# Designing a nanobody against a putative zinc ribbon protein

Our target is a putative zinc ribbon domain-containing protein from Flavobacteriaceae, possibly just one domain of it.

Target sequence: MKPLQCQSCGMMFPKEDVGTNRDNSPNEDFCYNCFQNGEFTDHHLTLHNLEIRLLEMAKLHNEISLEEAQQIIRVLPDLKRWRMNHI

Starting nanobody, numbered sequentially along the chain: DVQLVESGGGLVQPGGSLRLSCAYSGSFFILNAVDWYRQAPGKERELVAGIRIRYLGRADSTNYADSVKGRFTISRDSAKNTVYLQMNSLKPEDTAVYYCNADVIVDEEEYDYWGQGTQVTVSS

Folding the sequences together gives this model.
């Protein structure tokens, strides 16, 4: 199966982990952890804080490689959640 | 490549405890889930417990087969790249080879990997 990229956190996720709209229908743009009931689960998340969390996952928790974290960070501004913030 | 190595099996009396470890290693992968399966002689492999990794400071999500609920606990130590299965109140029916399975993403493709298994024998 082809995994999806979360348009909020930038992590790849399987289709089993899709976010949910307000009517409980699947939302394939966002992972379940980022988007539930038609809303982002963390309204206060910023690009800067997300970059810090991604680097912590690589450096402190060994949960992804540093190269993968840096690749995600490079694309964050172009993701749907973040590119709309310049309005 | 992702590799899985199970350990911690052995011989134990009924009512005893064991902790299994599933050490995962490799480069450039995202770990989505780790499941423990077991297979007794002459039976099909069955799911025992699973953990889904949520990342970014979120709590992992766990599930259990009805036959092990309340006795087994799955957990993860991300700093050690290891998933554990704590098995308490063991019964002869728990005798099996236990396998871990990891669902991962490598290069935008989803794969699953299996360990070689560890034997658990519960015998009086």
């Amino acid at each position: 199966m082809k995994p999806l990229q979360c348009q909020s956190c930038g992590m790849m996720f399987p289709k089993e982990d899709v976010g949910t709209n307000r009517d409980n229908s699947p939302n394939e743009d966002f992972c379940y952890n980022c988007f539930q009931n038609g809303e982002f689960t963390d309204h206060h998340l910023t690009l800067h804080n997300l970059e810090i969390r991604l680097l912590e996952m690589a450096k402190l928790h060994n949960e992804i490689s540093l190269e993968e974290a840096q690749q995600i960070i490079r694309v964050l501004p172009d993701l749907k959640r973040w590119r709309m913030n310049h309005i | 490549d992702v590799q899985l190595v199970e350990s911690g099996g052995g011989l134990v009396q009924p009512g005893g405890s064991l902790r299994l470890s599933c050490a995962y290693s490799g480069s450039f992968f995202i770990l989505n889930a780790v499941d423990w399966y077991r297979q007794a002689p002459g039976k099909e492999r069955e799911l025992v417990a699973g953990i889904r990794i949520r990342y970014l400071g979120r709590a992992d999500s766990t599930n259990y087969a009805d036959s092990v609920k309340g006795r087994f606990t799955i957990s993860r130590d991300s700093a050690k790249n290891t998933v554990y299965l704590q098995m308490n109140s063991l019964k002869p029916e728990d005798t099996a080879v236990y396998y871990c399975n990891a669902d991962v993403i490598v290069d935008e493709e989803e794969y699953d990997y299996w360990g070689q298994g560890t034997q658990v024998t519960v015998s009086s």

All structures and binding effects here are computed estimates, and none has been tested experimentally.

## Round 1: N32→I

We begin in the binder's CDR1 with N32→I, replacing an asparagine that rests against target P14. The result is a better predicted binder, and we carry it forward. Isoleucine keeps the same partner. Proline's ring is nonpolar, so a hydrocarbon side chain probably suits it better than an amide.

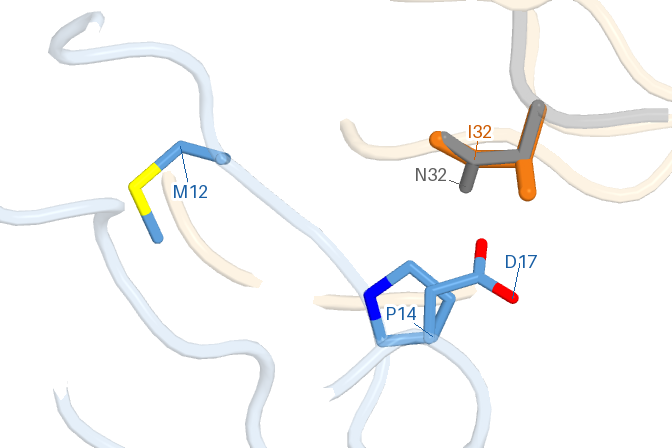
N32→I near target M12, P14 and D17, with the old side chain gray, the new one orange and target residues blue. Throughout, dashed lines are the polar contacts of just the one model drawn; some don't hold up in repeat predictions, and the text doesn't count them.

## Round 2: I105→F

Over in CDR3, I105 nestles against target P3, M12 and F13. With I105→F, predicted binding is sharply reduced, so isoleucine stays. The variant cannot be placed reliably on the target. Both residues are hydrophobic, which suggests a problem of shape: the ring may be too large here.

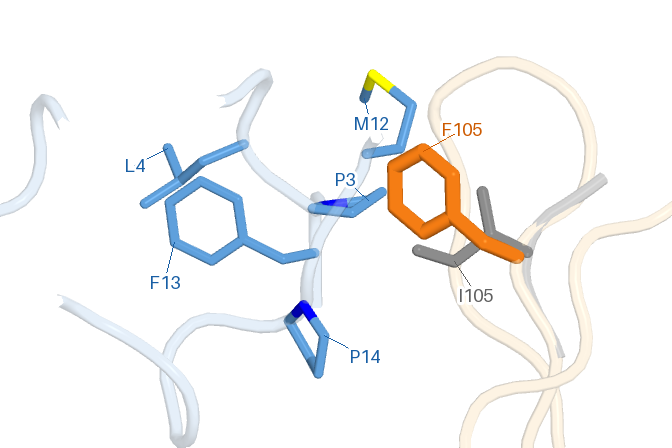
I105→F, laid onto the earlier design's pose, near target P3, M12 and F13.

## Round 3: I32→E

Now I32→E puts a negative charge where binder isoleucine meets target P14. This is predicted to be highly damaging, and we discard it. No dependable binding arrangement emerges. A carboxylate would likely give up water for little return against proline, and nearby target D17 could repel it.

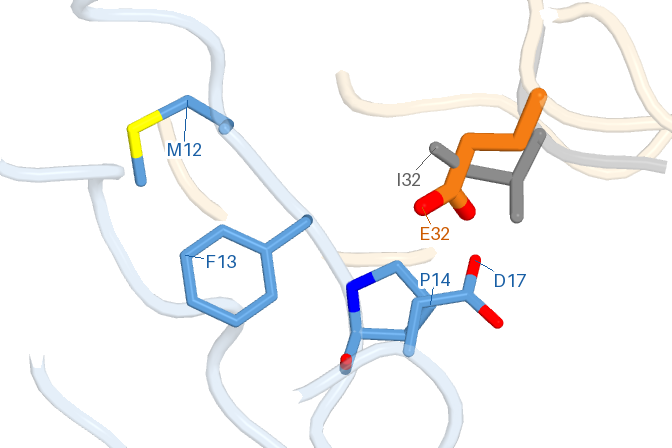
I32→E near target M12, P14 and D17.

## Round 4: Y55→I

In CDR2, Y55 lies against target M11, M57 and E63. The mutation Y55→I is expected to reduce affinity, so we keep tyrosine. Isoleucine retains those partners and adds target N33, while binder F28 and F29 gain hydrogen bonds to target S65. More contacts need not mean a better fit: perhaps the broad ring suits the methionines better.

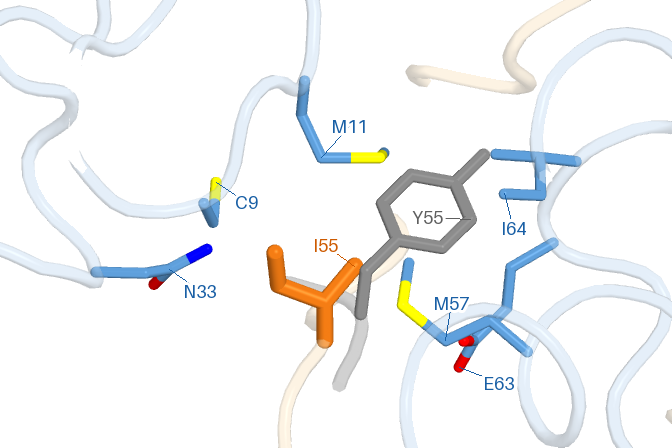
Y55→I near target M11, N33, M57 and E63.

## Round 5: I32→L

What about I32→L, which moves the branch point of the binder side chain touching target P14? Predicted binding is improved, and this becomes the best design so far.

Leucine still contacts P14. Elsewhere, binder Y24 and F28 gain hydrogen bonds to target N62 and S65, F28 reaches target Q71, and binder L56 loses target C9. The position appears to favor nonpolar residues, with leucine's shape perhaps letting CDR1 settle more comfortably.

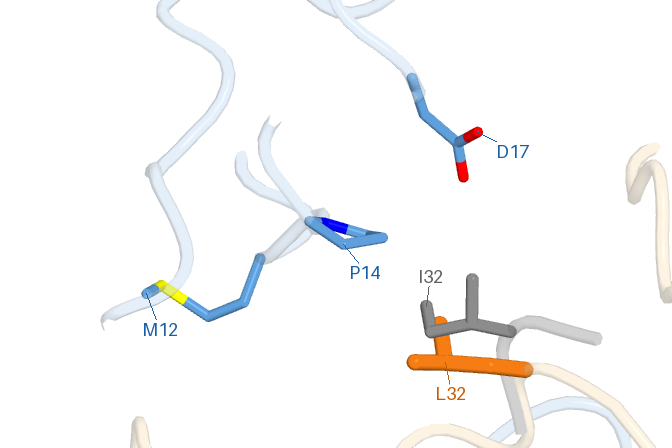
I32→L near target M12, P14 and D17.

## Round 6: L56→F

In the best design so far, CDR2's L56 leans only on target R53. The mutation L56→F is expected to enhance affinity, and we adopt it. The ring reaches target C9, N33, L50, R53 and M57. It plausibly fills a partly hydrophobic patch that leucine was no longer covering.

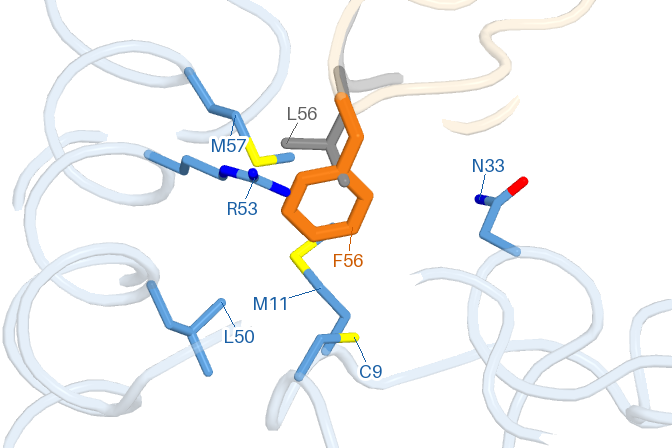
L56→F near target C9, N33, L50, R53 and M57.

## Round 7: F29→Y

F29 in CDR1 sits against target I64 and S65, and its backbone hydrogen-bonds to S65. Adding a hydroxyl with F29→Y gives a poorer predicted binder, which we set aside. The contacts are unchanged and offer no explanation, though the hydroxyl may simply lack a partner.

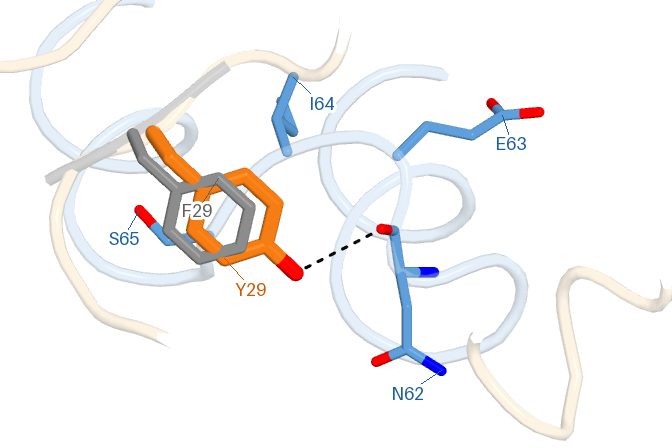
F29→Y near target I64 and S65.

## Round 8: G26→Q

Also in CDR1, G26 only grazes target S65. We try G26→Q, and it is expected to reduce affinity greatly. Glycine stays, and the variant has no trustworthy bound structure to inspect. The loop may need glycine's backbone freedom, or there may be no room for a side chain.

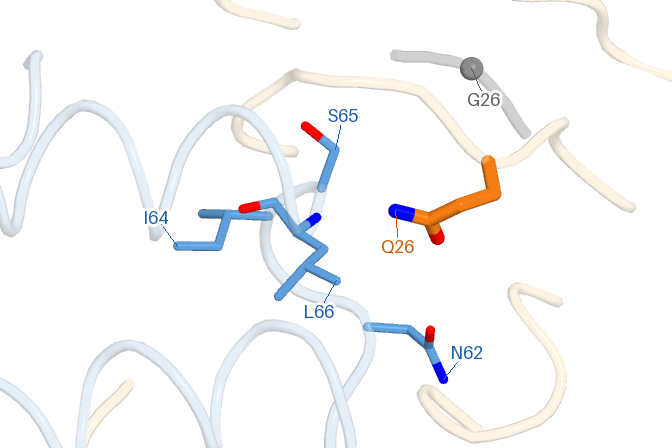
G26→Q, laid onto the earlier design's pose, near target N62, I64 and S65.

## Round 9: E110→D

CDR3's E110 sits close to another negative charge, target E16, and E110→D shortens it. Predicted binding is reduced, so we retain glutamate. Aspartate leaves E16 behind and touches target P3. Relieving repulsion ought to help, but setting a carboxylate against proline may cost more than it saves.

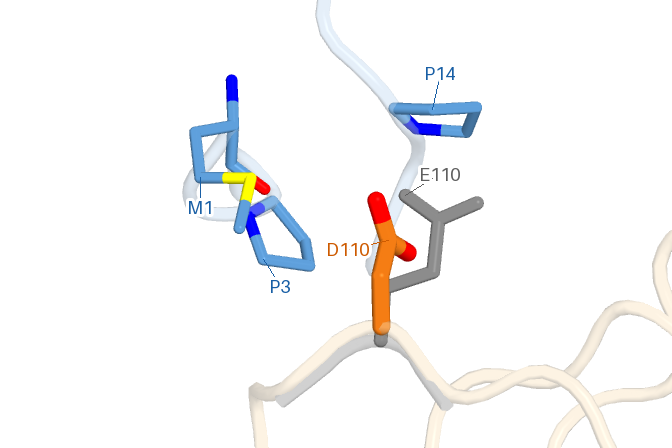
E110→D near target M1, P3 and P14.

## Round 10: Y111→E

Its CDR3 neighbor Y111 has no consistent contact with the target. The mutation Y111→E is predicted to be damaging and is dropped. Glutamate finds no regular partner either, so contacts cannot explain this. Tyrosine might support the loop, or the already acidic CDR3 might tolerate further charge poorly.

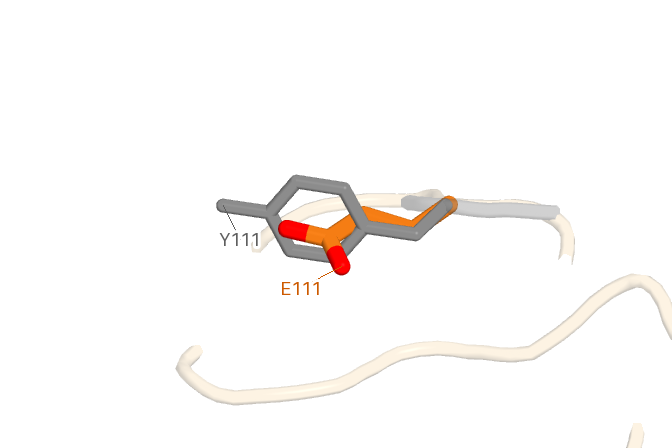
Y111→E, with no target residue close enough to be drawn.

## Round 11: S27→R

Back in CDR1, S27 brushes target S65 and E67, and S27→R introduces a long, positive side chain. The variant is a far poorer predicted binder, and we leave it behind. Its placement on the target is uncertain. Arginine could in principle pair with E67, but its bulk may disturb this stretch of loop.

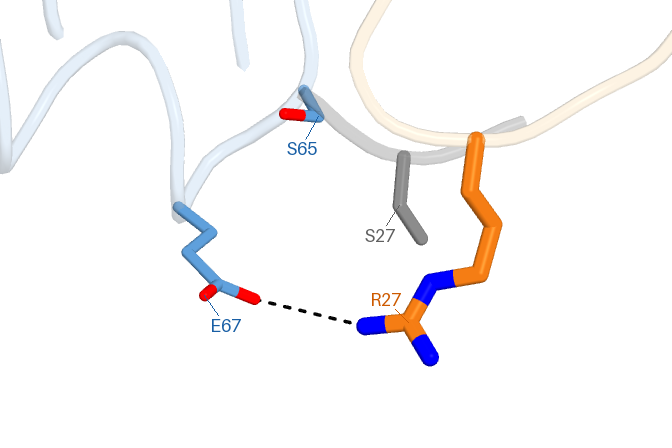
S27→R near target S65 and E67.

## Round 12: E108→F

E108 in CDR3 rests on target M12, and E108→F offers that methionine an aromatic neighbor. Predicted binding is strongly reduced, so glutamate remains.

The ring does touch M12, and binder R76 gains packing against target E63. However, binder Y24 loses its hydrogen bond to target N62, and binder F29 stops packing against target I64 and S65. The larger residue may shift the whole nanobody, loosening distant contacts.

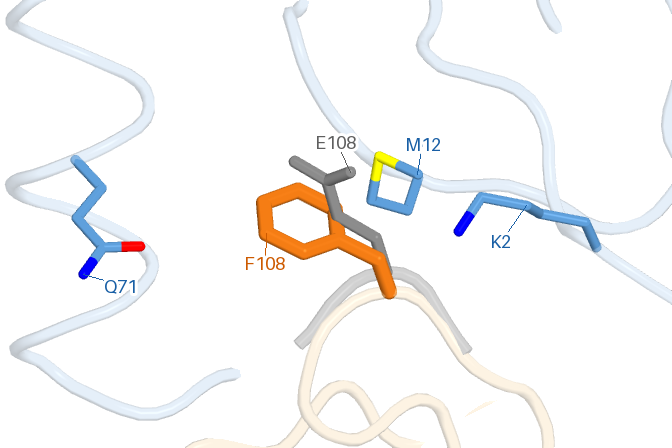
E108→F near target K2, M12 and Q71.

## Round 13: R58→L

R58 in CDR2 lies against target N33 and hydrogen-bonds to its backbone. With R58→L we get a poorer predicted binder, and we keep arginine.

Leucine touches target Y32 and N33, but its side chain cannot donate a hydrogen bond. Binder Y55 gains one to N33, binder F56 and R76 add packing, and binder I53 loses target E63. Apparently this rearrangement does not repay the loss of arginine's bond.

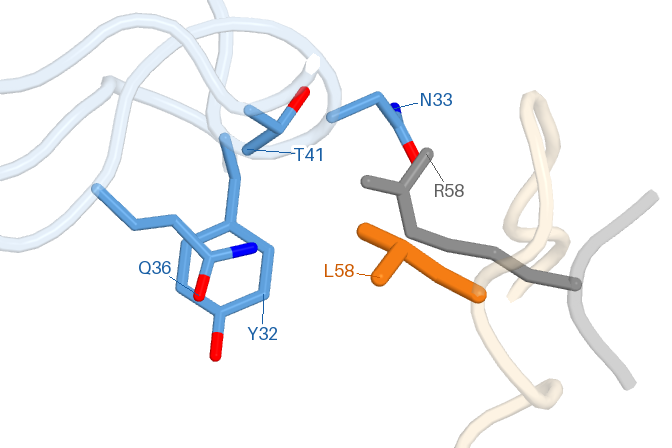
R58→L near target Y32 and N33.

## Round 14: R52→T

CDR2's R52 formed a salt bridge with target D17 in the starting design, but now hardly reaches it. Shortening and neutralizing it with R52→T is predicted to be severely damaging, so arginine stays. The modeling yields no convincing complex. So faint a contact explains little, although R52 may balance nearby negative charge or support its own loop.

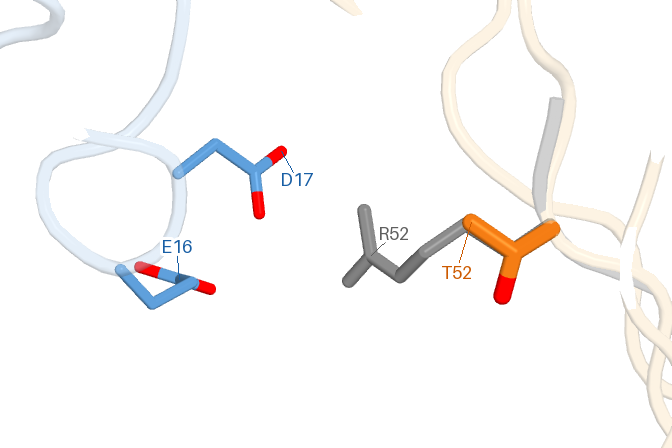
R52→T, laid onto the earlier design's pose, near target E16 and D17.

## Round 15: F28→Y

F28 in CDR1 contacts target E67, and its backbone hydrogen-bonds to target S65. The mutation F28→Y is predicted to be tolerated, with binding essentially unchanged, so we stay with phenylalanine. Tyrosine preserves both interactions and also touches target Q71. These polar surroundings seem to accept a hydroxyl without rewarding it.

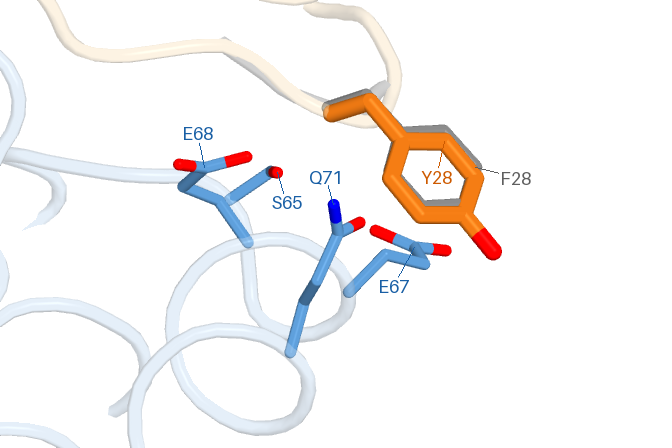
F28→Y near target S65, E67 and Q71.

## Round 16: Y55→R

We return to binder Y55, set against target M11, M57 and E63, this time with Y55→R. It is expected to reduce affinity substantially, and we do not keep it. Arginine touches both methionines and forms a salt bridge with E63. Since isoleucine also fell short, the aromatic ring seems to matter, and placing charge beside the methionines may add a further cost.

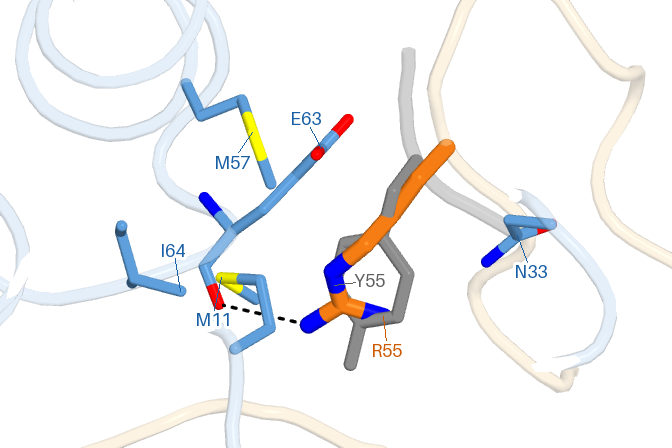
Y55→R near target M11, M57 and E63.

## What this target wants

The best design overall carries N32→L/L56→F. It is a much better predicted binder than the starting nanobody, although its modeled interface is only moderately certain.

Final sequence: DVQLVESGGGLVQPGGSLRLSCAYSGSFFILLAVDWYRQAPGKERELVAGIRIRYFGRADSTNYADSVKGRFTISRDSAKNTVYLQMNSLKPEDTAVYYCNADVIVDEEEYDYWGQGTQVTVSS

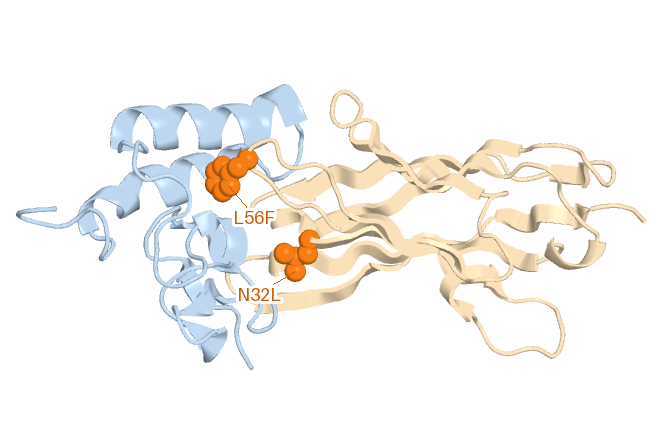
The whole final complex, with the target pale blue, the binder pale orange and side chains that differ from the start shown as orange spheres.

The predictions favor nonpolar side chains matched to each patch. On the binder, that means leucine at 32 against target P14, isoleucine at 105 against target P3, M12 and F13, and phenylalanine at 56 against target C9, L50, R53 and M57. Tyrosine is preferred at 55, beside target M11 and M57, and phenylalanine at 29, beside target I64. Position 28 accepts either ring.

Hydrogen bonds and salt bridges complete the modeled interface. The backbones of binder F28, F29 and L31 engage target S65 and E63, while binder R54 and R58 bond to target N33. Framework residues Y24, R76, S78 and N81 meet the target's H61–E63 stretch, and binder E109 pairs with target K2. Of these, only 28, 29 and 58 were varied.

The predictions argue against added bulk at binder positions 26, 27, 105 and 108, against glutamate at 32, and against arginine at 55. They also favor keeping R52, R58, E110 and Y111, even where direct contact is faint or looks unhelpful. On this target, a new contact or salt bridge is not enough by itself to improve predicted binding.